User: The target is an HTH lysR-type domain-containing protein from Pseudomonadota.

Target sequence: MSDKLLEMEVFVRTPDNGSLTAAASDLGMSAQMAGRYLKALEERLGVTLIVRQTRHQHLSEAGASFLGPVNTSEAHQRPGRS

Starting minibinder sequence: MNLKGMTKKEKEKERKKKLKRLIKFRKRLKRDFKRFIAIRARNLKNAKEGLSPSPYTDEQYERMENMYVDLLEILPKKIKALQQ

Folding the sequences together gives this model.
Amino acid sequence: MSDKLLEMEVFVRTPDNGSLTAAASDLGMSAQMAGRYLKALEERLGVTLIVRQTRHQHLSEAGASFLGPVNTSEAHQRPGRS
Amino acid sequence: MNLKGMTKKEKEKERKKKLKRLIKFRKRLKRDFKRFIAIRARNLKNAKEGLSPSPYTDEQYERMENMYVDLLEILPKKIKALQQ
């Protein structure tokens, strides 16, 4: 149970602080430890919550649903092309 | 050589700090849970109407919801324990 709490604290603070490293510092733990907590949460839920792109970390669609606002990506449904 | 570097006053200060952190986190989780429920309902409605597919299965959403429920059940108990 306490591991669930820290897992969720790391996750919630990551987008707020802009990075996993910043969230780890905010919670007084190493970036490696925070990474383990986040990975454990994703494994527990069976989804990816944080996606790294180039220089920024973004919520995945699951992460956005989990934290509130839906990510309004421009991803179109593929039309019935063949 | 004696202590883990903390007097009784220092332990009390750390307890109050953790208490404030958990109270703030609980308020955040309550807000996020309401948003999660609304988003889940909207995603289901959009999928039924053919506007966009649901990004996750009902089982995945249930695990997410149960995480909120579990934490919101245990946090008041942890907060109360730190107040005693």

All structures and outcomes here come from prediction, not measurement. Is predicted binding preserved in the binder's I39S mutant?

Expert: Yes, essentially preserved, and the parent sequence stays. I39, in the first helix, rests against target S65, which the smaller serine only grazes. Binder Y56 gains a hydrogen bond to the target's E61 backbone, possibly offsetting that loss.

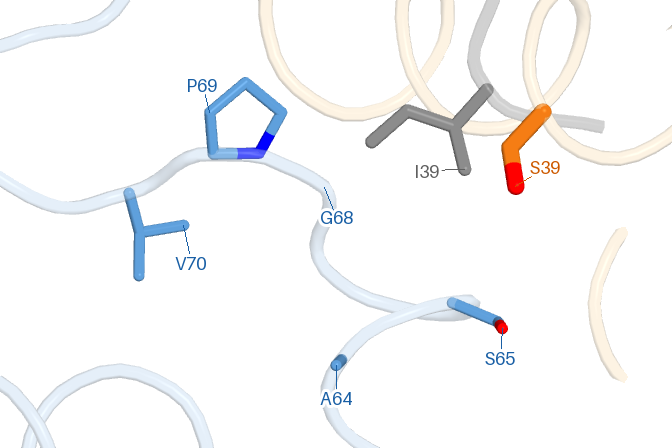
I39S near target S65, G68 and P69, with the old side chain gray, the new one orange and target residues blue. Throughout, dashed lines are the polar contacts of just the one model drawn; the discussion ignores those that don't recur across predictions.

User: Is predicted binding diminished in the D32Q mutant?

Expert: No, it is undiminished, but no better, so the parent stays. Aspartate and glutamine both lie against target L67 from the first helix, and removing the charge creates no new bond there.

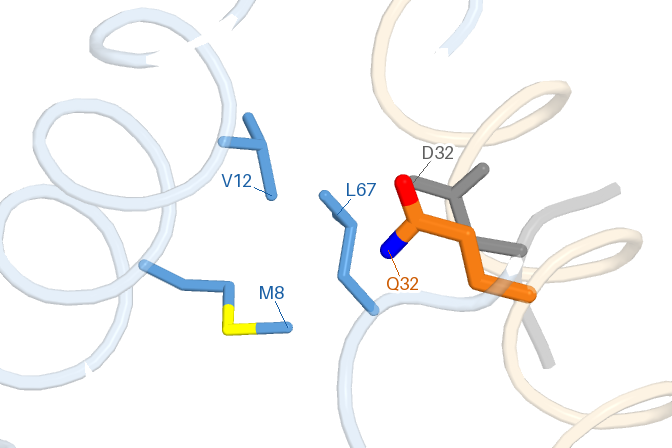
D32Q with target M8, V12 and L67.

User: Is the L22H, Y61F mutant predicted to bind more strongly or more weakly?

Expert: More strongly, and it becomes the parent sequence. The contacts don't explain why. Position 22 in the first helix only brushes target L5 before and after, position 61 in the second has no lasting target contact, and binder Y56 actually loses contacts.

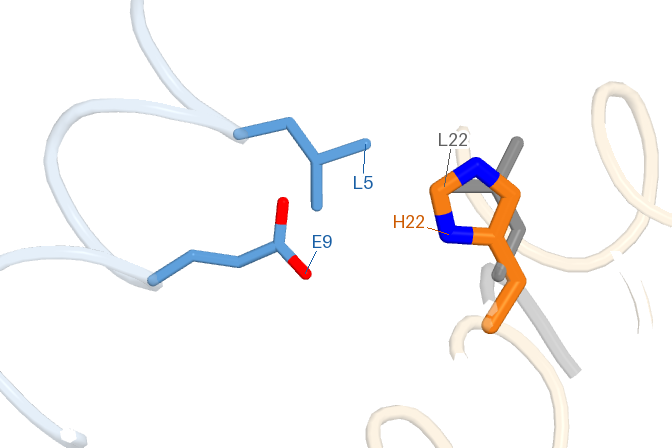
L22H with target L5 and E9.

User: What is the expected outcome of Y56R with L71V?

Expert: Likely comparable to the parent, which is retained. In the binder's loop, arginine keeps tyrosine's contact with target A62 and hydrogen-bonds to S65 instead of packing against it. In the second helix, valine still reaches target K4, L5 and M8, so a smaller hydrophobic side chain seems sufficient.

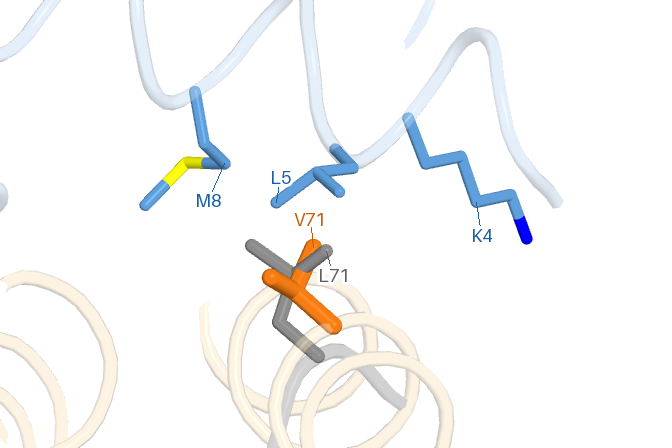
L71V with target K4, L5 and M8.

User: On the current parent, can I39S be regarded as beneficial?

Expert: Yes, it is predicted to be beneficial and is carried forward. Isoleucine lies against target S65 and G68, whereas serine now hydrogen-bonds to S65, as does binder N43. These bonds, absent from the earlier I39S mutant, may explain why the same substitution fares differently here.

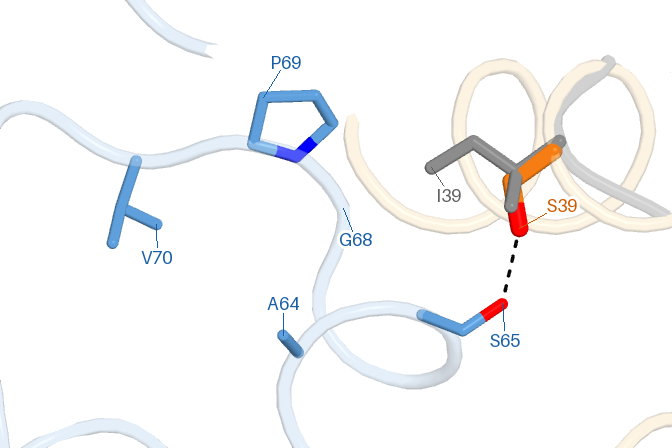
I39S with target S65, G68 and P69.

User: Is predicted binding preserved with F25Q and K78R?

Expert: No, it's reduced, and both are dropped. F25, in the first helix, covers target L5, M8, E9 and V12. Glutamine reaches only E9, with a hydrogen bond, and binder R21 loses its salt bridge to that residue. R78, in the second helix, loosens lysine's contact with target L5. Uncovering the hydrophobic patch is the likelier cost, though the substitutions aren't separated.

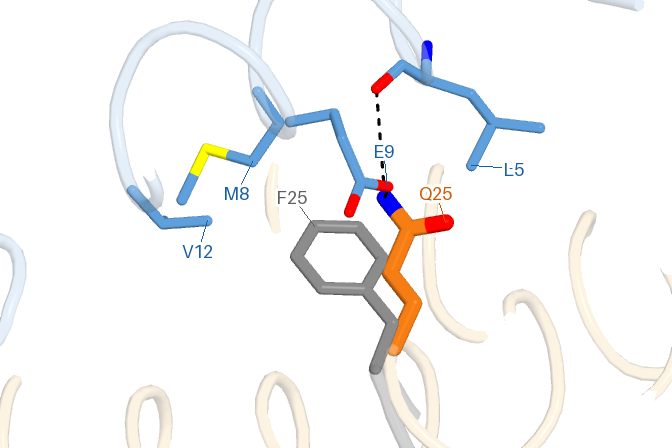
F25Q with target L5, M8, E9 and V12.

User: Is predicted binding diminished with D32Q and R40H?

Expert: No, it is enhanced, and both join the parent sequence. D32 now hardly reaches target F66 and L67, while glutamine packs against L67 and hydrogen-bonds to its backbone. H40 skims target S65, where arginine had no stable contact, and binder F36 gains contact with S65. The new bond plausibly helps, but D32Q alone was neutral earlier, so the credit stays with the pair.

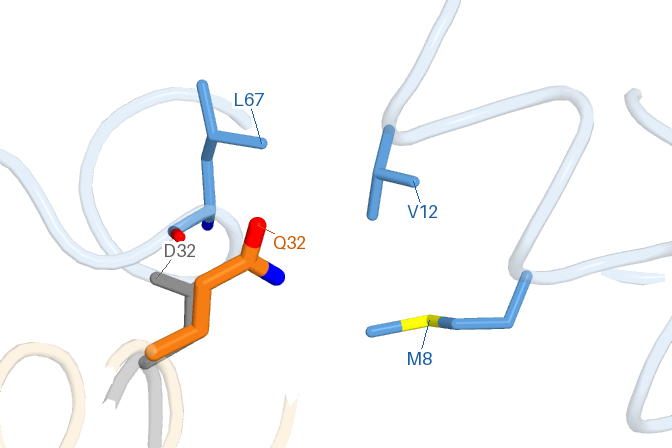
D32Q with target M8, V12 and L67.

User: Stronger or weaker predicted binding for R42Q?

Expert: Neither; about equal, so the parent stands. R42, in the first helix, only grazes target P69, and glutamine makes no lasting contact. There appears to be little to lose here.

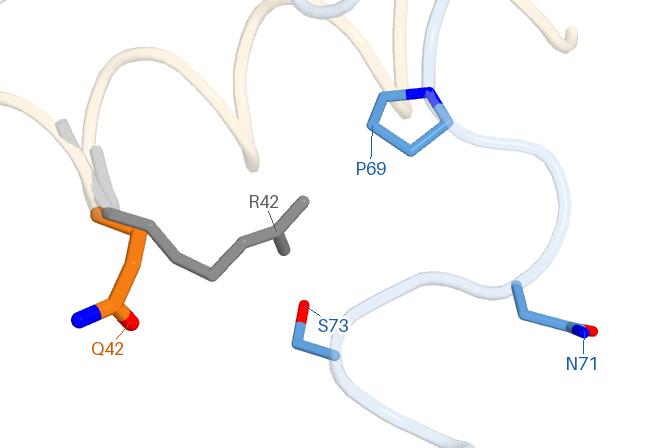
R42Q with target P69, N71 and S73.

User: How should R28Y with Y56S compare with the parent?

Expert: Binding is likely to be greatly impaired, and neither is kept. R28, in the first helix, forms a salt bridge with target D16 and a hydrogen bond to the V12 backbone. Tyrosine keeps only the packing against V12. In the loop, S56 touches target F66 but gives up A62 and the bond to S65. Losing the charge pair may matter most, but both sites lose polar contacts.

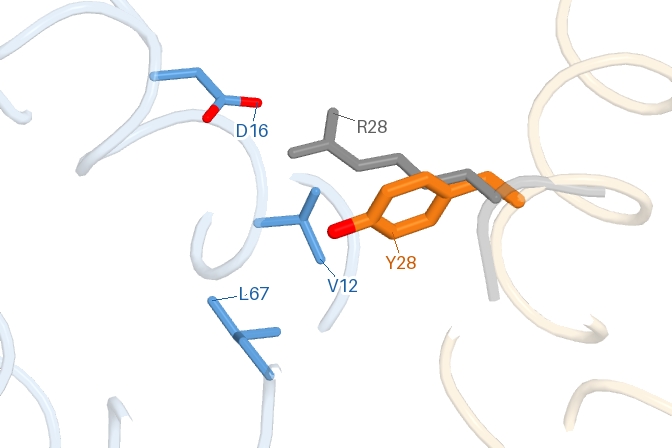
R28Y with target V12, D16 and L67.

User: Can P55E with L71T be considered beneficial?

Expert: No, the pair is predicted to be detrimental and is discarded. The loop's P55 sits against target E61 and A62. Glutamate bonds to S65 but brings its negative charge close to E61. T71 loses target K4 and sets a hydroxyl beside hydrophobic L5 and M8. Since similarly sized valine was tolerated, polarity at 71 or repulsion at 55 could be responsible.

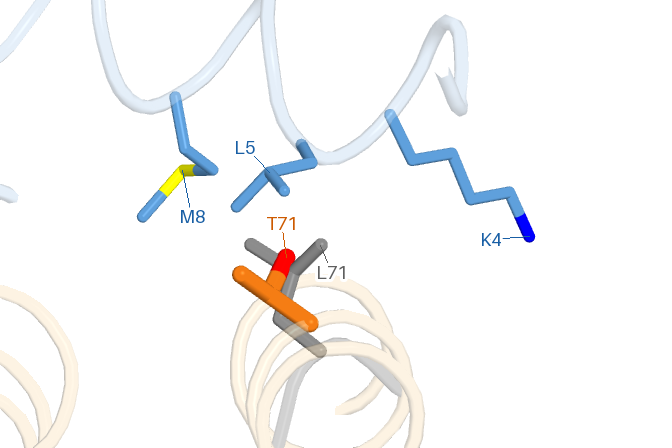
L71T with target K4, L5 and M8.

User: Is predicted binding preserved with Q32K and M67F?

Expert: Yes, essentially preserved, with no change of parent. K32 keeps the bond to the target's L67 backbone and also reaches V12, while binder R28 loses its hold on V12. In the second helix, F67 adds target M8 and L45 to methionine's K4, L41, R44 and F66. The wider coverage brings no evident net gain.

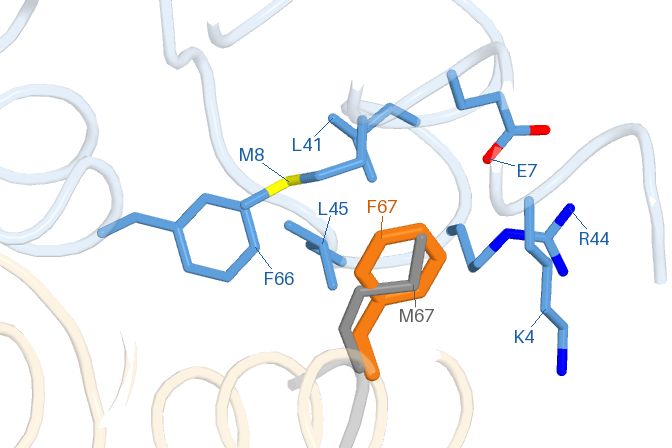
M67F with target K4, M8, L41, R44, L45 and F66.

User: Is predicted binding diminished with F36Y and R63L?

Expert: Yes, diminished, so the parent stays. Y36, in the first helix, meets target S65 and F66 as phenylalanine does, but binder S39 and N43 lose their bonds to S65. In the second helix, L63 still touches target L45 but cannot make arginine's hydrogen bond to its backbone. Either loss could contribute.

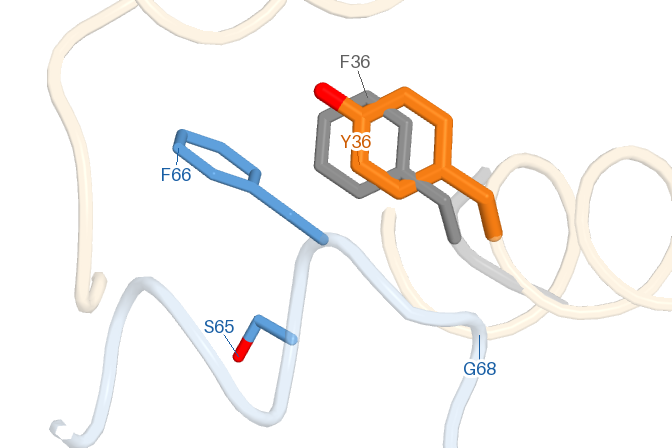
F36Y with target S65, F66 and G68.

User: And F36Y with R63K: stronger or weaker?

Expert: Weaker in the prediction, and not adopted. Lysine keeps the charge and the contact with target L45, yet also lacks the backbone bond. Y36 keeps its contacts, while binder S39 again loses its packing against target S65. Both mutants combine the added hydroxyl with the missing bond, so the cause remains open.

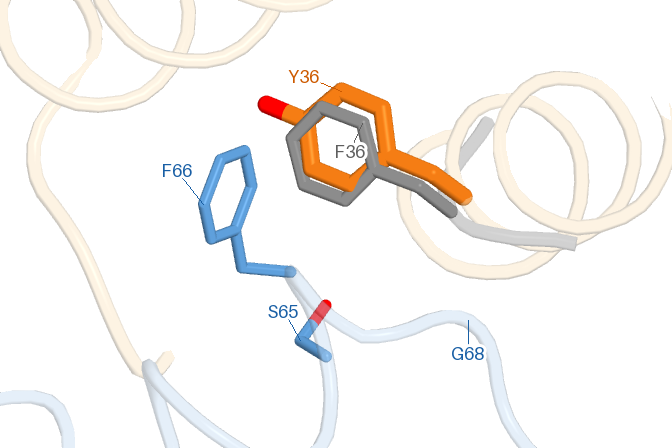
F36Y with target S65, F66 and G68.

User: What outcome is expected for Q32N?

Expert: Likely comparable to the parent, which keeps its place. The shorter amide still packs against target L67 and bonds to its backbone, suggesting that length matters little here. Binder R28 loses its bond to the target's V12 backbone without apparent cost.

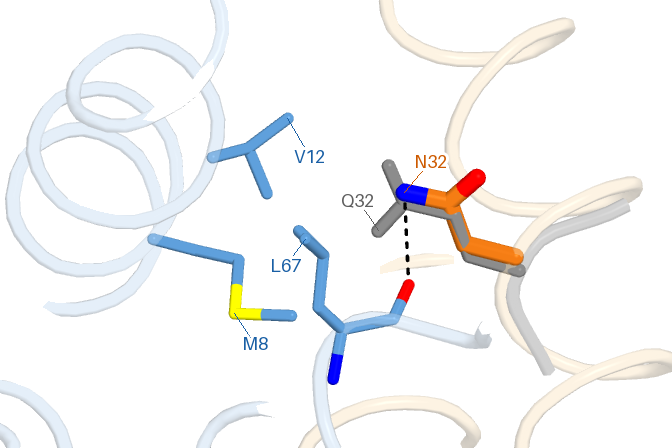
Q32N with target M8, V12 and L67.

User: Is F36Q beneficial for engaging the target?

Expert: No, it is predicted to be detrimental, and F36 stays. Glutamine touches target F66 but not S65. Binder S39 and Y56 also lose contacts with S65, and binder M67 with F66. This single substitution suggests that the nonpolar ring supports the surrounding interface, which would fit the tyrosine mutants too.

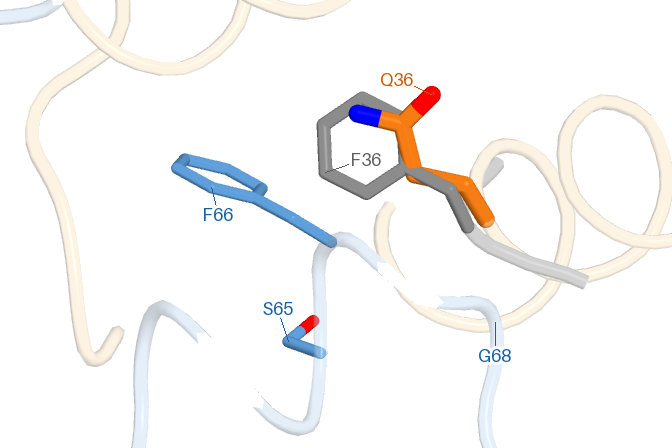
F36Q with target S65, F66 and G68.

User: Is predicted binding preserved with L71V and K78N?

Expert: Yes, essentially preserved, leaving the parent unchanged. Valine again holds target K4, L5 and M8, while N78 nearly lets go of L5. That contact seems dispensable, which points further toward F25Q as the costly half of the F25Q, K78R mutant.

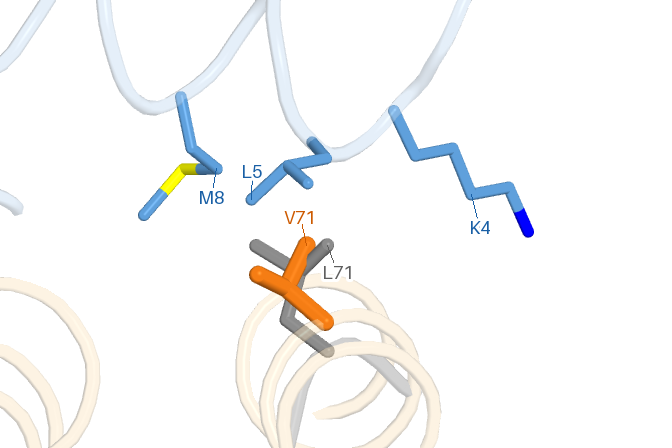
L71V with target K4, L5 and M8.

User: Is predicted binding diminished by H22M?

Expert: No, it is undiminished, and H22 is retained. Histidine only skims target L5, and methionine has no consistent contact, so histidine itself appears unnecessary for the earlier gain.

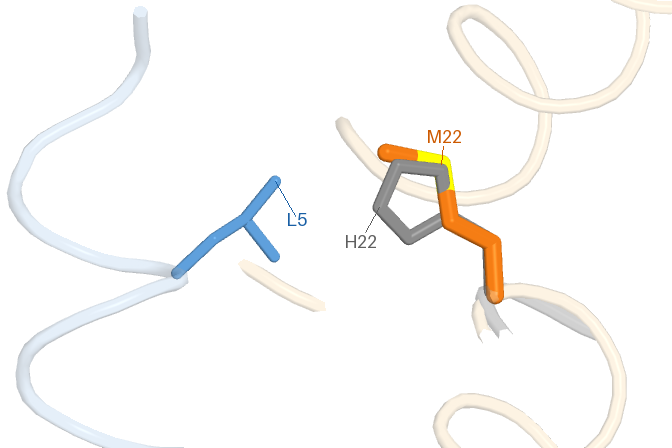
H22M with target L5.

User: Stronger or weaker predicted binding for M67E?

Expert: Neither; about equal, and the parent remains. Glutamate keeps target L41 and F66, exchanges K4 for L45 and forms a salt bridge with R44, but it also approaches the target's negative E7. Attraction and repulsion may cancel.

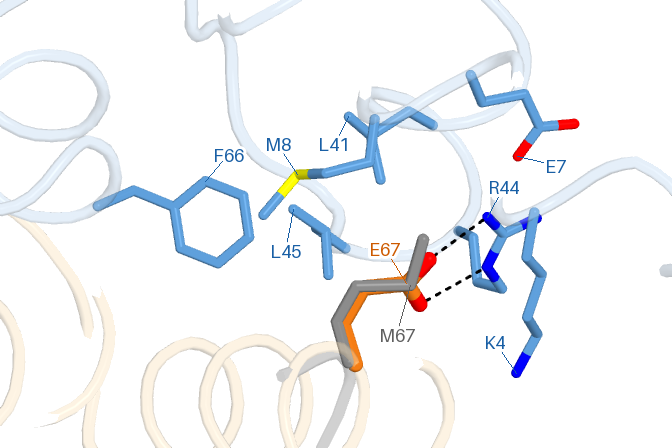
M67E with target E7, L41, R44, L45 and F66.

User: Which design is best overall, and what does this target want from a binder?

Expert: The best carries L22H, D32Q, S39 in place of I39, R40H and Y61F, and is predicted to bind far better than the start.

Final sequence: MNLKGMTKKEKEKERKKKLKRHIKFRKRLKRQFKRFIASHARNLKNAKEGLSPSPYTDEQFERMENMYVDLLEILPKKIKALQQ

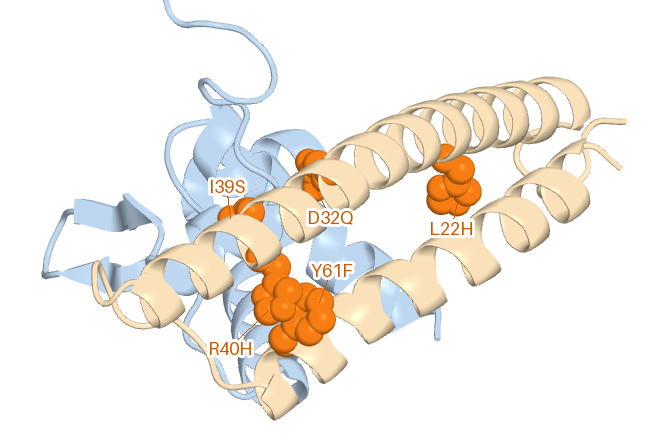
The final complex, with the target pale blue, the binder pale orange and side chains that differ from the start as orange spheres.

The predictions favor hydrophobic cover for target L5, M8, V12 and F66, supplied by binder F25, L29, F36, M64, Y68 and L71. Phenylalanine is the best-supported choice at 25 and 36, while 71 accepts leucine or valine.

Around that core, they favor polar partners: binder R28 for target D16, R63 for the L45 backbone, a hydrogen-bond donor at 32 for the L67 backbone, and serine at 39 joining N43 and Y56 around S65. Binder R21 and D70 also pair with target E9 and K4, though neither is varied. Binder positions 22, 42, 67 and 78 appear tolerant.

They disfavor glutamine at 36 and, less certainly because the substitutions come in pairs, polar residues at 25 or 71, tyrosine at 36, a negative charge beside target E61, and replacing R28 or R63.